Researcher: The target is ribosomal silencing factor RsfS from Prevotellaceae.

Target sequence: MEETKQLVDIITEGIQEKKGSGIVIADLRGIEGSIANYFVICQGSSPAQVEAIAESVSDFARKKAGEKPVNVAGLGNDQWVAIDYVDVLVHIFQPETRAFYDLENLWEDAPLTKIADID

Starting minibinder: MKRRVFDDLSKEDKRILIDMYMDFVDEFGELIRDGKLSKEELKEIFVDFFRRLRELFYELAARQ

Modeller: All structures here are predicted, and the binding outcomes are computed from their interfaces rather than measured.

Researcher: The first mutant is R4H+K14R+L53F. In the binder's N-terminal loop, Arg4 forms a backbone hydrogen bond with target Gly33. In the helices, Lys14 grazes target Asp87 and Leu53 rests on target Ile35.

Modeller: It is a much poorer predicted binder. Phe53 keeps its contact and Arg14 only brushes the target, while His4 loses the backbone bond and neighbouring binder residues lose packing. The loop may be coming loose.

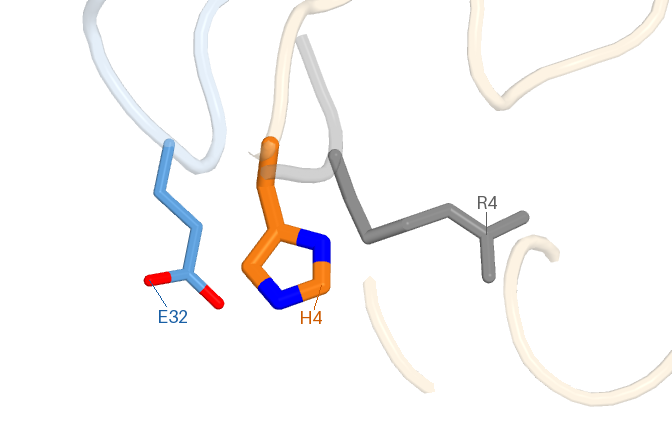
R4H near target Glu32, with the old side chain gray, the new one orange and the target blue. The close-ups each come from a single predicted structure, whose polar contacts are dashed; the text goes by what most predictions agree on, which may be fewer bonds.

Researcher: What about R4E+R15F+Y58W? Besides Arg4, this replaces Arg15, which touches target Val70 and forms a salt bridge with Asp84, and Tyr58, which lies against target Glu32.

Modeller: These edits are expected to hurt. The backbone bond survives and Trp58 still meets target Glu32, but Glu4 puts a like charge beside it. Phe15 trades the salt bridge for packing against target Val86. Both charge changes could contribute.

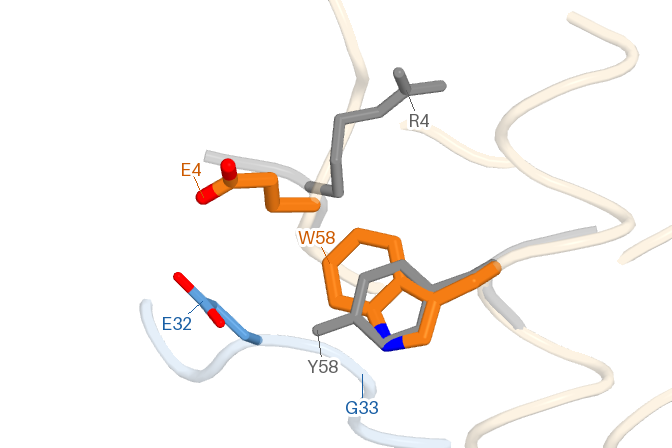
R4E and Y58W with target Glu32 and Gly33.

Researcher: And F6Y+F50E? Phe6 covers target Ser34, Ile35, Ala36 and Val86. Phe50, in helix 2, meets target Leu103, Leu106 and Trp107.

Modeller: That gives a poorer predicted binder. Tyr6 gains a hydrogen bond to the backbone of target Val86, but Glu50 hardly reaches target Leu106. A carboxylate probably suits that hydrophobic patch badly.

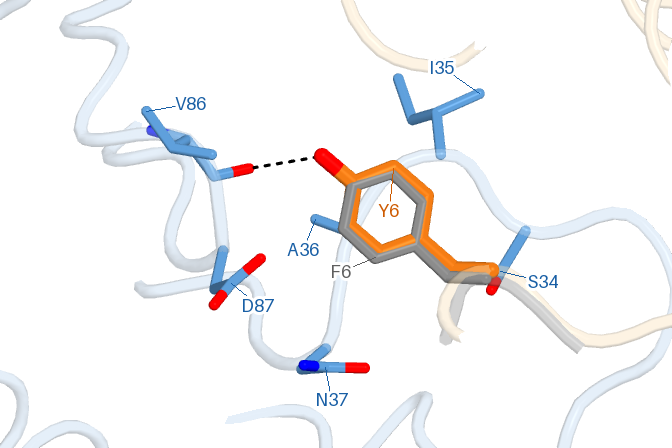
F6Y with target Ser34 through Asn37, Val86 and Asp87.

Researcher: V5Y+F6W+D26Q also replaces Phe6. Val5 touches target Gly30, while Asp26, in helix 1, touches target Ala73 and bonds to the Gly74 backbone.

Modeller: This is a better predicted binder and becomes the parent sequence. Tyr5 spreads over target Gly30, Ile31 and Glu32, and Gln26 keeps the backbone bond. Trp6 hydrogen-bonds to target Asp87, which also gains a salt bridge from binder Lys14. Larger aromatics may seat the loop more fully, though no edit is isolated.

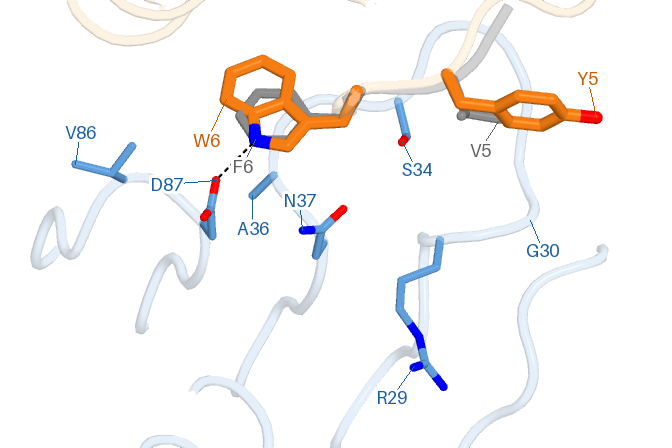
F6W and V5Y with target residues including Gly30, Ala36 and Asp87.

Researcher: How does V25S+F28H+L42V fare? Val25 sits against target Ala73, Trp80 and Ala82, Phe28 against target Trp80 and Tyr101, and Leu42 against that same tyrosine.

Modeller: It is expected to hurt badly. Ser25 retains only target Trp80, which His28 leaves while hydrogen-bonding to target Tyr101. Val42 touches target Phe100 and Tyr101. Thinner hydrophobic cover around the tryptophan is a plausible cause.

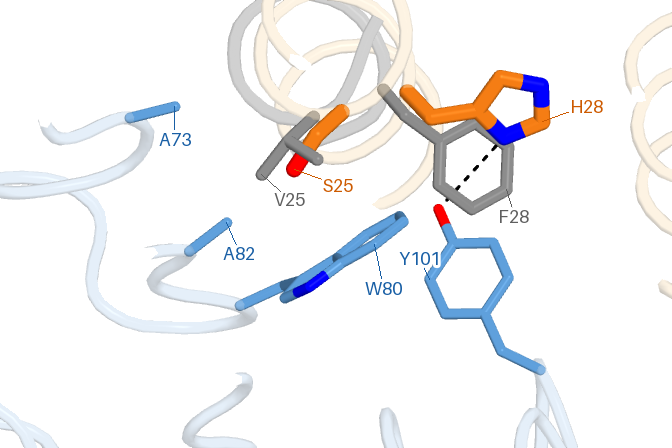
V25S and F28H with target Ala73, Trp80, Ala82 and Tyr101.

Researcher: In Y21I+R33F, both edits lie in helix 1. Tyr21 contacts target Ile35, Phe39 and Leu89 and hydrogen-bonds to His91. Arg33 leans on target Asn77.

Modeller: Predicted binding is about the same, so the parent sequence stays. Ile21 keeps only target Ile35, and Phe33 still meets target Asn77. Binder Phe50 gains contact with target Trp80, perhaps offsetting the losses.

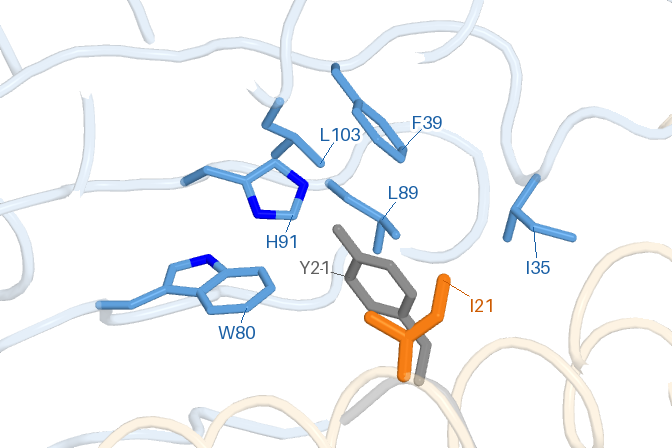
Y21I with target residues including Ile35, Phe39, Leu89 and His91.

Researcher: R33A+K39D replaces that arginine too, along with Lys39, which rests on target Phe100.

Modeller: This is expected neither to help nor to hurt, and is not kept. Ala33 only grazes target Asn77, while Asp39 maintains its packing. Neither positive charge appears essential.

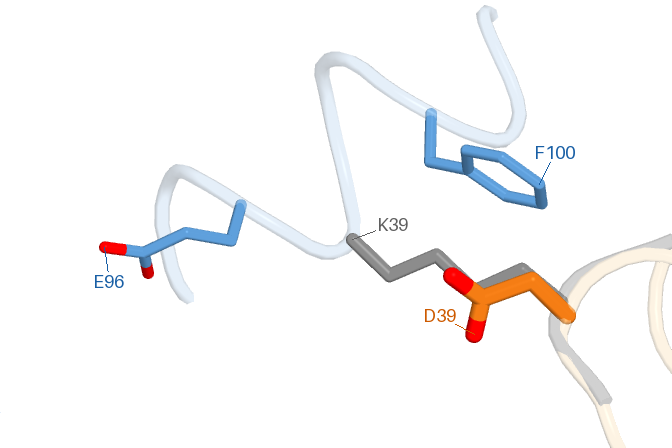
K39D with target Glu96 and Phe100.

Researcher: What of R4Y+R33A, replacing the arginines that contact target Gly33 and Asn77?

Modeller: The pair is expected to help, and this mutant becomes the parent sequence. Tyr4 preserves the backbone bond, Ala33 makes little contact, and binder Arg3 now lies against target Glu32. Since R33A changes little alongside K39D, R4Y is the likelier contributor, perhaps by influencing the loop's shape.

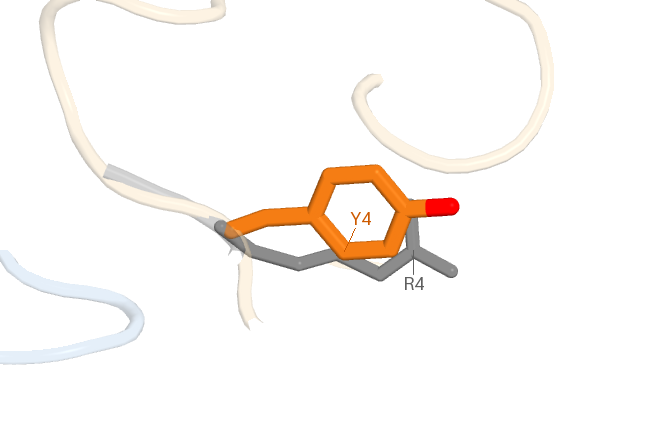
R4Y, with no target residue near enough to be drawn.

Researcher: Next is D7N+F50M. Asp7 hydrogen-bonds to target Asn37 but sits near the like-charged Asp87. Phe50 now touches target Leu106.

Modeller: The mutant is a poorer predicted binder, although Asn7 keeps the bond without the repulsion and Met50 keeps the leucine contact. Binder Tyr21 and Phe24 lose target Phe39 and Trp80, respectively, so the ring at position 50 may support nearby packing.

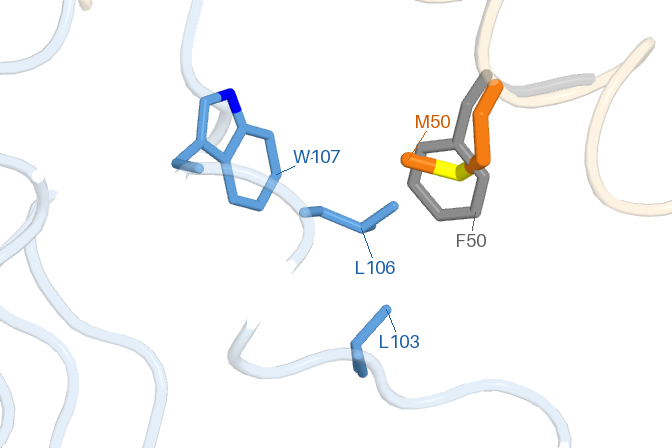
F50M with target Leu103, Leu106 and Trp107.

Researcher: And F24I+F46Y? Both phenylalanines contact target Trp80, and Phe46 also meets target Tyr101.

Modeller: Together they are expected to hurt greatly. Tyr46 keeps both partners and bonds to the backbone of target Tyr101, but Ile24 makes no lasting contact. Lost packing or the cost of burying a hydroxyl could outweigh the new bond.

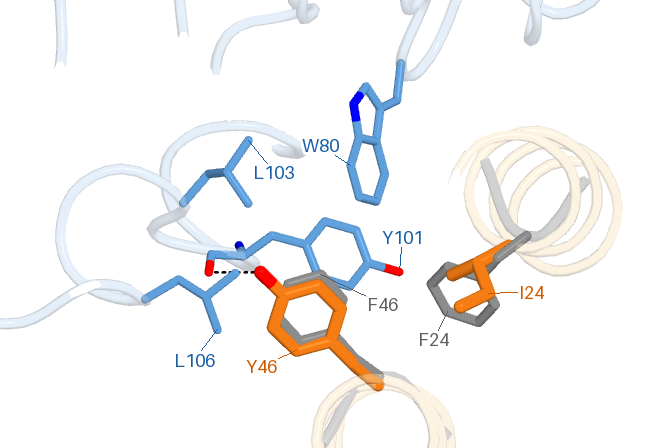
F46Y and F24I with target Trp80, Tyr101, Leu103 and Leu106.

Researcher: R3V+Y5E changes the loop, where Arg3 touches target Glu32 and Tyr5 spans target Gly30 through Glu32.

Modeller: A poorer predicted binder results. Val3 holds its contact, but Glu5 reaches only target Gly30. An acid probably substitutes poorly for a broad ring beside the target's own glutamate.

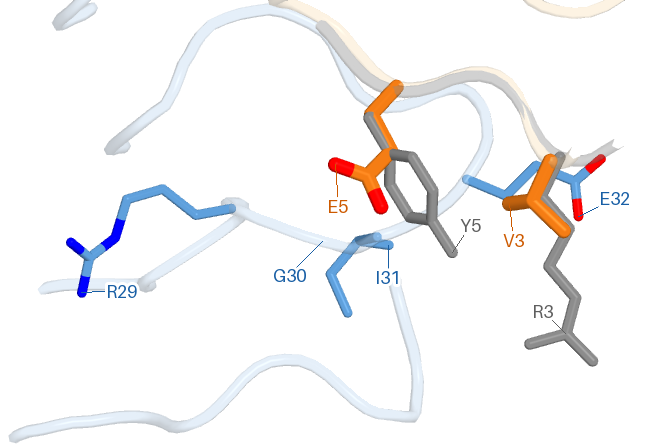
Y5E and R3V with target Arg29 through Glu32.

Researcher: Y4S+Y5V replaces that same tyrosine and its neighbour, whose backbone bonds to target Gly33.

Modeller: This is a far poorer predicted binder. Ser4 exchanges that bond for one to target Asn37 and contact with Arg29, while Val5 has no stable partner. The smaller residues seem to let the loop shift.

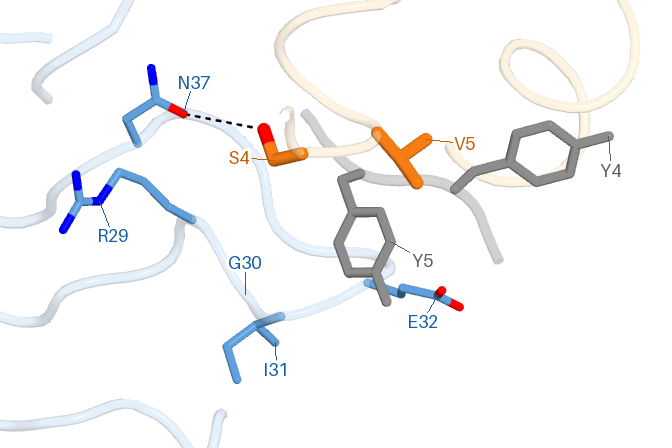
Y5V and Y4S with target Arg29 through Glu32 and Asn37.

Researcher: What happens with R3K+D7N+E44R? Arg3 meets target Glu32, Asp7 bonds to target Asn37, and Glu44 in helix 2 has no consistent target contact.

Modeller: Predicted binding is essentially unchanged, and the parent sequence stays. Lys3 and Asn7 keep those partners, and Arg44 remains unengaged. D7N looks tolerable here, which points toward F50M as the problem in their earlier pairing.

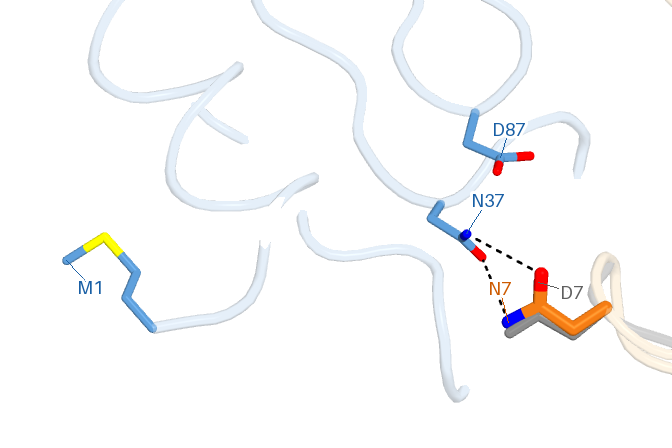
D7N with target Met1, Asn37 and Asp87.

Researcher: Consider Y5H+L42V. Tyr5 covers target Gly30 through Glu32, while Leu42 now just brushes target Tyr101.

Modeller: It is expected to hurt severely. His5 keeps the same partners, Val42 meets target Phe100, and binder Ile32 loses target Gln79. These contacts do not explain so large a drop. Both mutants carrying L42V fare badly, but neither isolates it.

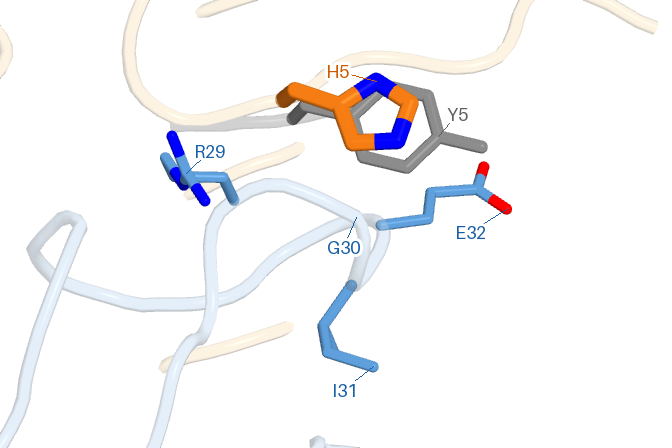
Y5H with target Arg29 through Glu32.

Researcher: How about G29A+F50V? Gly29, in helix 1, skims target Asn77 and Gln79, and Phe50 rests on target Leu106.

Modeller: That is a much poorer predicted binder. Ala29 makes only glancing contacts and Val50 keeps the leucine, but binder Tyr21, Phe24 and Val25 all lose packing. This resembles the F50M mutant, again suggesting a supporting role for the ring, though the added methyl at position 29 may also matter.

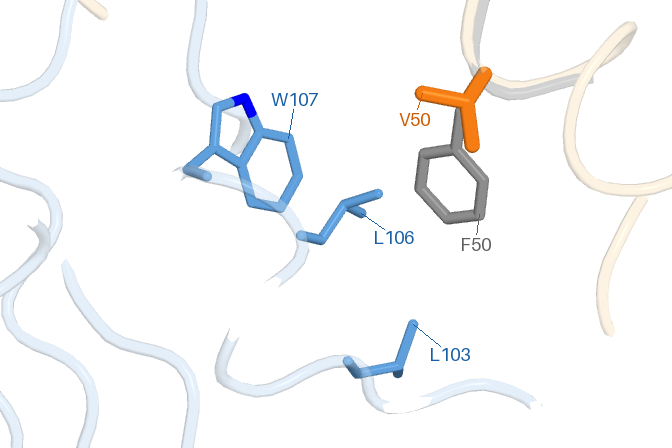
F50V with target Leu103, Leu106 and Trp107.

Researcher: In K14T+F24S, the original lysine forms a salt bridge with target Asp87 and the phenylalanine touches target Trp80.

Modeller: These edits are expected to hurt substantially. Neither Thr14 nor Ser24 keeps a steady contact, probably because both are too short. Either loss could be responsible.

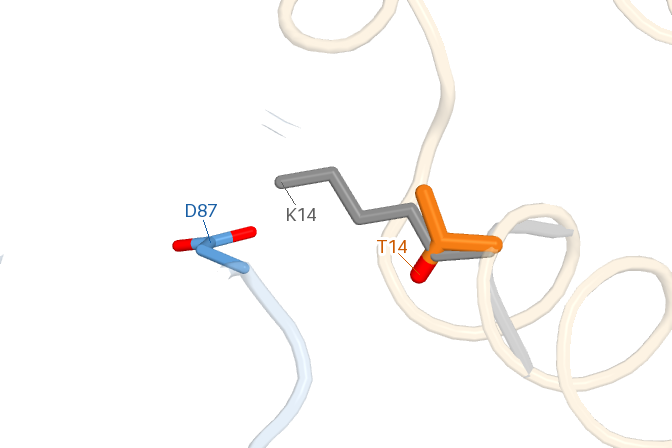
K14T with target Asp87.

Researcher: And I32F+K43I+F57N? Ile32 contacts target Gln79, Lys43 lies along target Phe100 and Tyr101, and Phe57 covers target Gly33.

Modeller: The result is a far poorer predicted binder. Phe32 moves to target Phe100, Ile43 loses target Tyr101, and Asn57 hydrogen-bonds to the backbone of target Gly33. Binder Tyr58 also loses its bond to target Glu32. The new polar contact may not repay the disrupted packing.

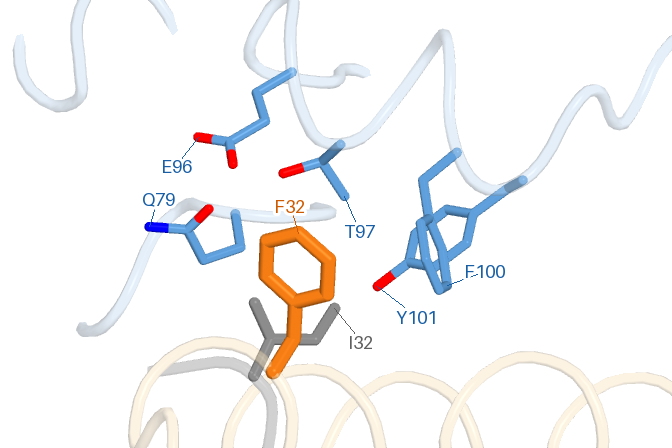
I32F with target residues including Gln79, Phe100 and Tyr101.

Researcher: Y21W+F57N repeats that edit over target Gly33 and changes Tyr21, which now meets target Phe39, Trp80, Leu89 and His91.

Modeller: It is expected to hurt a great deal. Trp21 extends to target Leu103, Leu106 and Trp107, and Asn57 bonds to the backbones of target Gly33 and Ser34. However, binder Phe24 loses target Trp80, and binder Arg54 and Tyr58 lose their bonds to target Glu32. Crowding by the larger ring or loss of Phe57 could explain it.

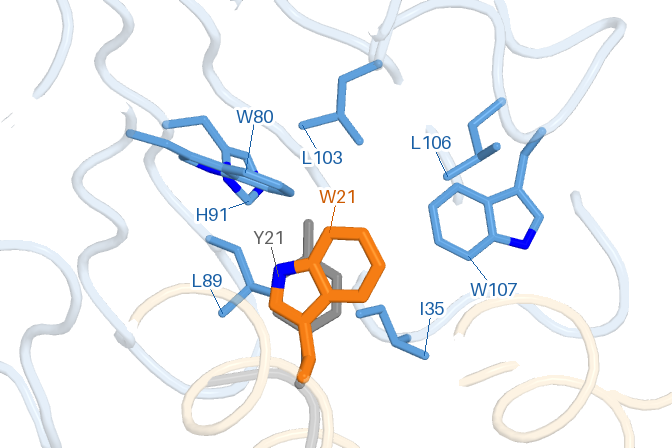
Y21W with target residues including Trp80, His91, Leu103, Leu106 and Trp107.

Researcher: Which design comes out best overall?

Modeller: The one carrying R4Y+V5Y+F6W+D26Q+R33A. It is a better predicted binder than the start, with a confidently modelled interface.

Final sequence: MKRYYWDDLSKEDKRILIDMYMDFVQEFGELIADGKLSKEELKEIFVDFFRRLRELFYELAARQ

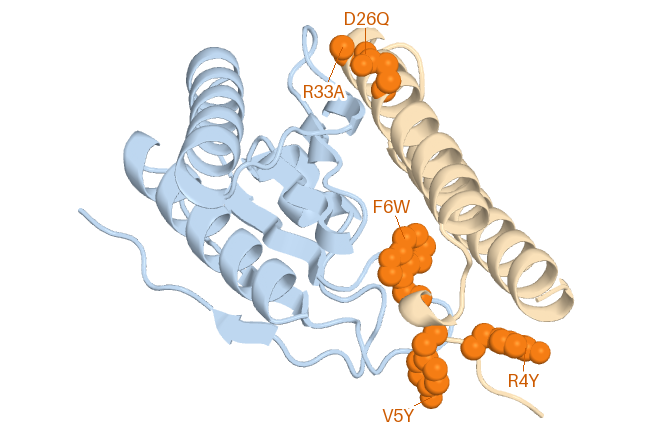
The final complex, with the target pale blue, the binder pale orange and side chains that differ from the start as orange spheres.

Researcher: What does this target want from a binder?

Modeller: The edits come in groups, so individual preferences are inferences. Along the target's Gly30 to Asn37 loop, the predictions favor large aromatics at binder positions 4, 5 and 6, with the backbone bond to target Gly33 intact and binder Phe57 and Tyr58 alongside.

Around target Trp80, Tyr101 and Leu106, they favor a hydrophobic cluster of binder Phe24, Val25, Phe28, Phe46 and Phe50, with Leu42 retained nearby. They also favor positive side chains at binder positions 14 and 15, facing target Asp87 and Asp84. Binder positions 3, 7, 33, 39 and 44 appear more tolerant, and position 21 can accept isoleucine.

The predictions disfavor shrinking the cluster or making it polar, and placing acids near target Glu32. An added hydrogen bond is not expected to guarantee stronger binding when the packing around it is lost.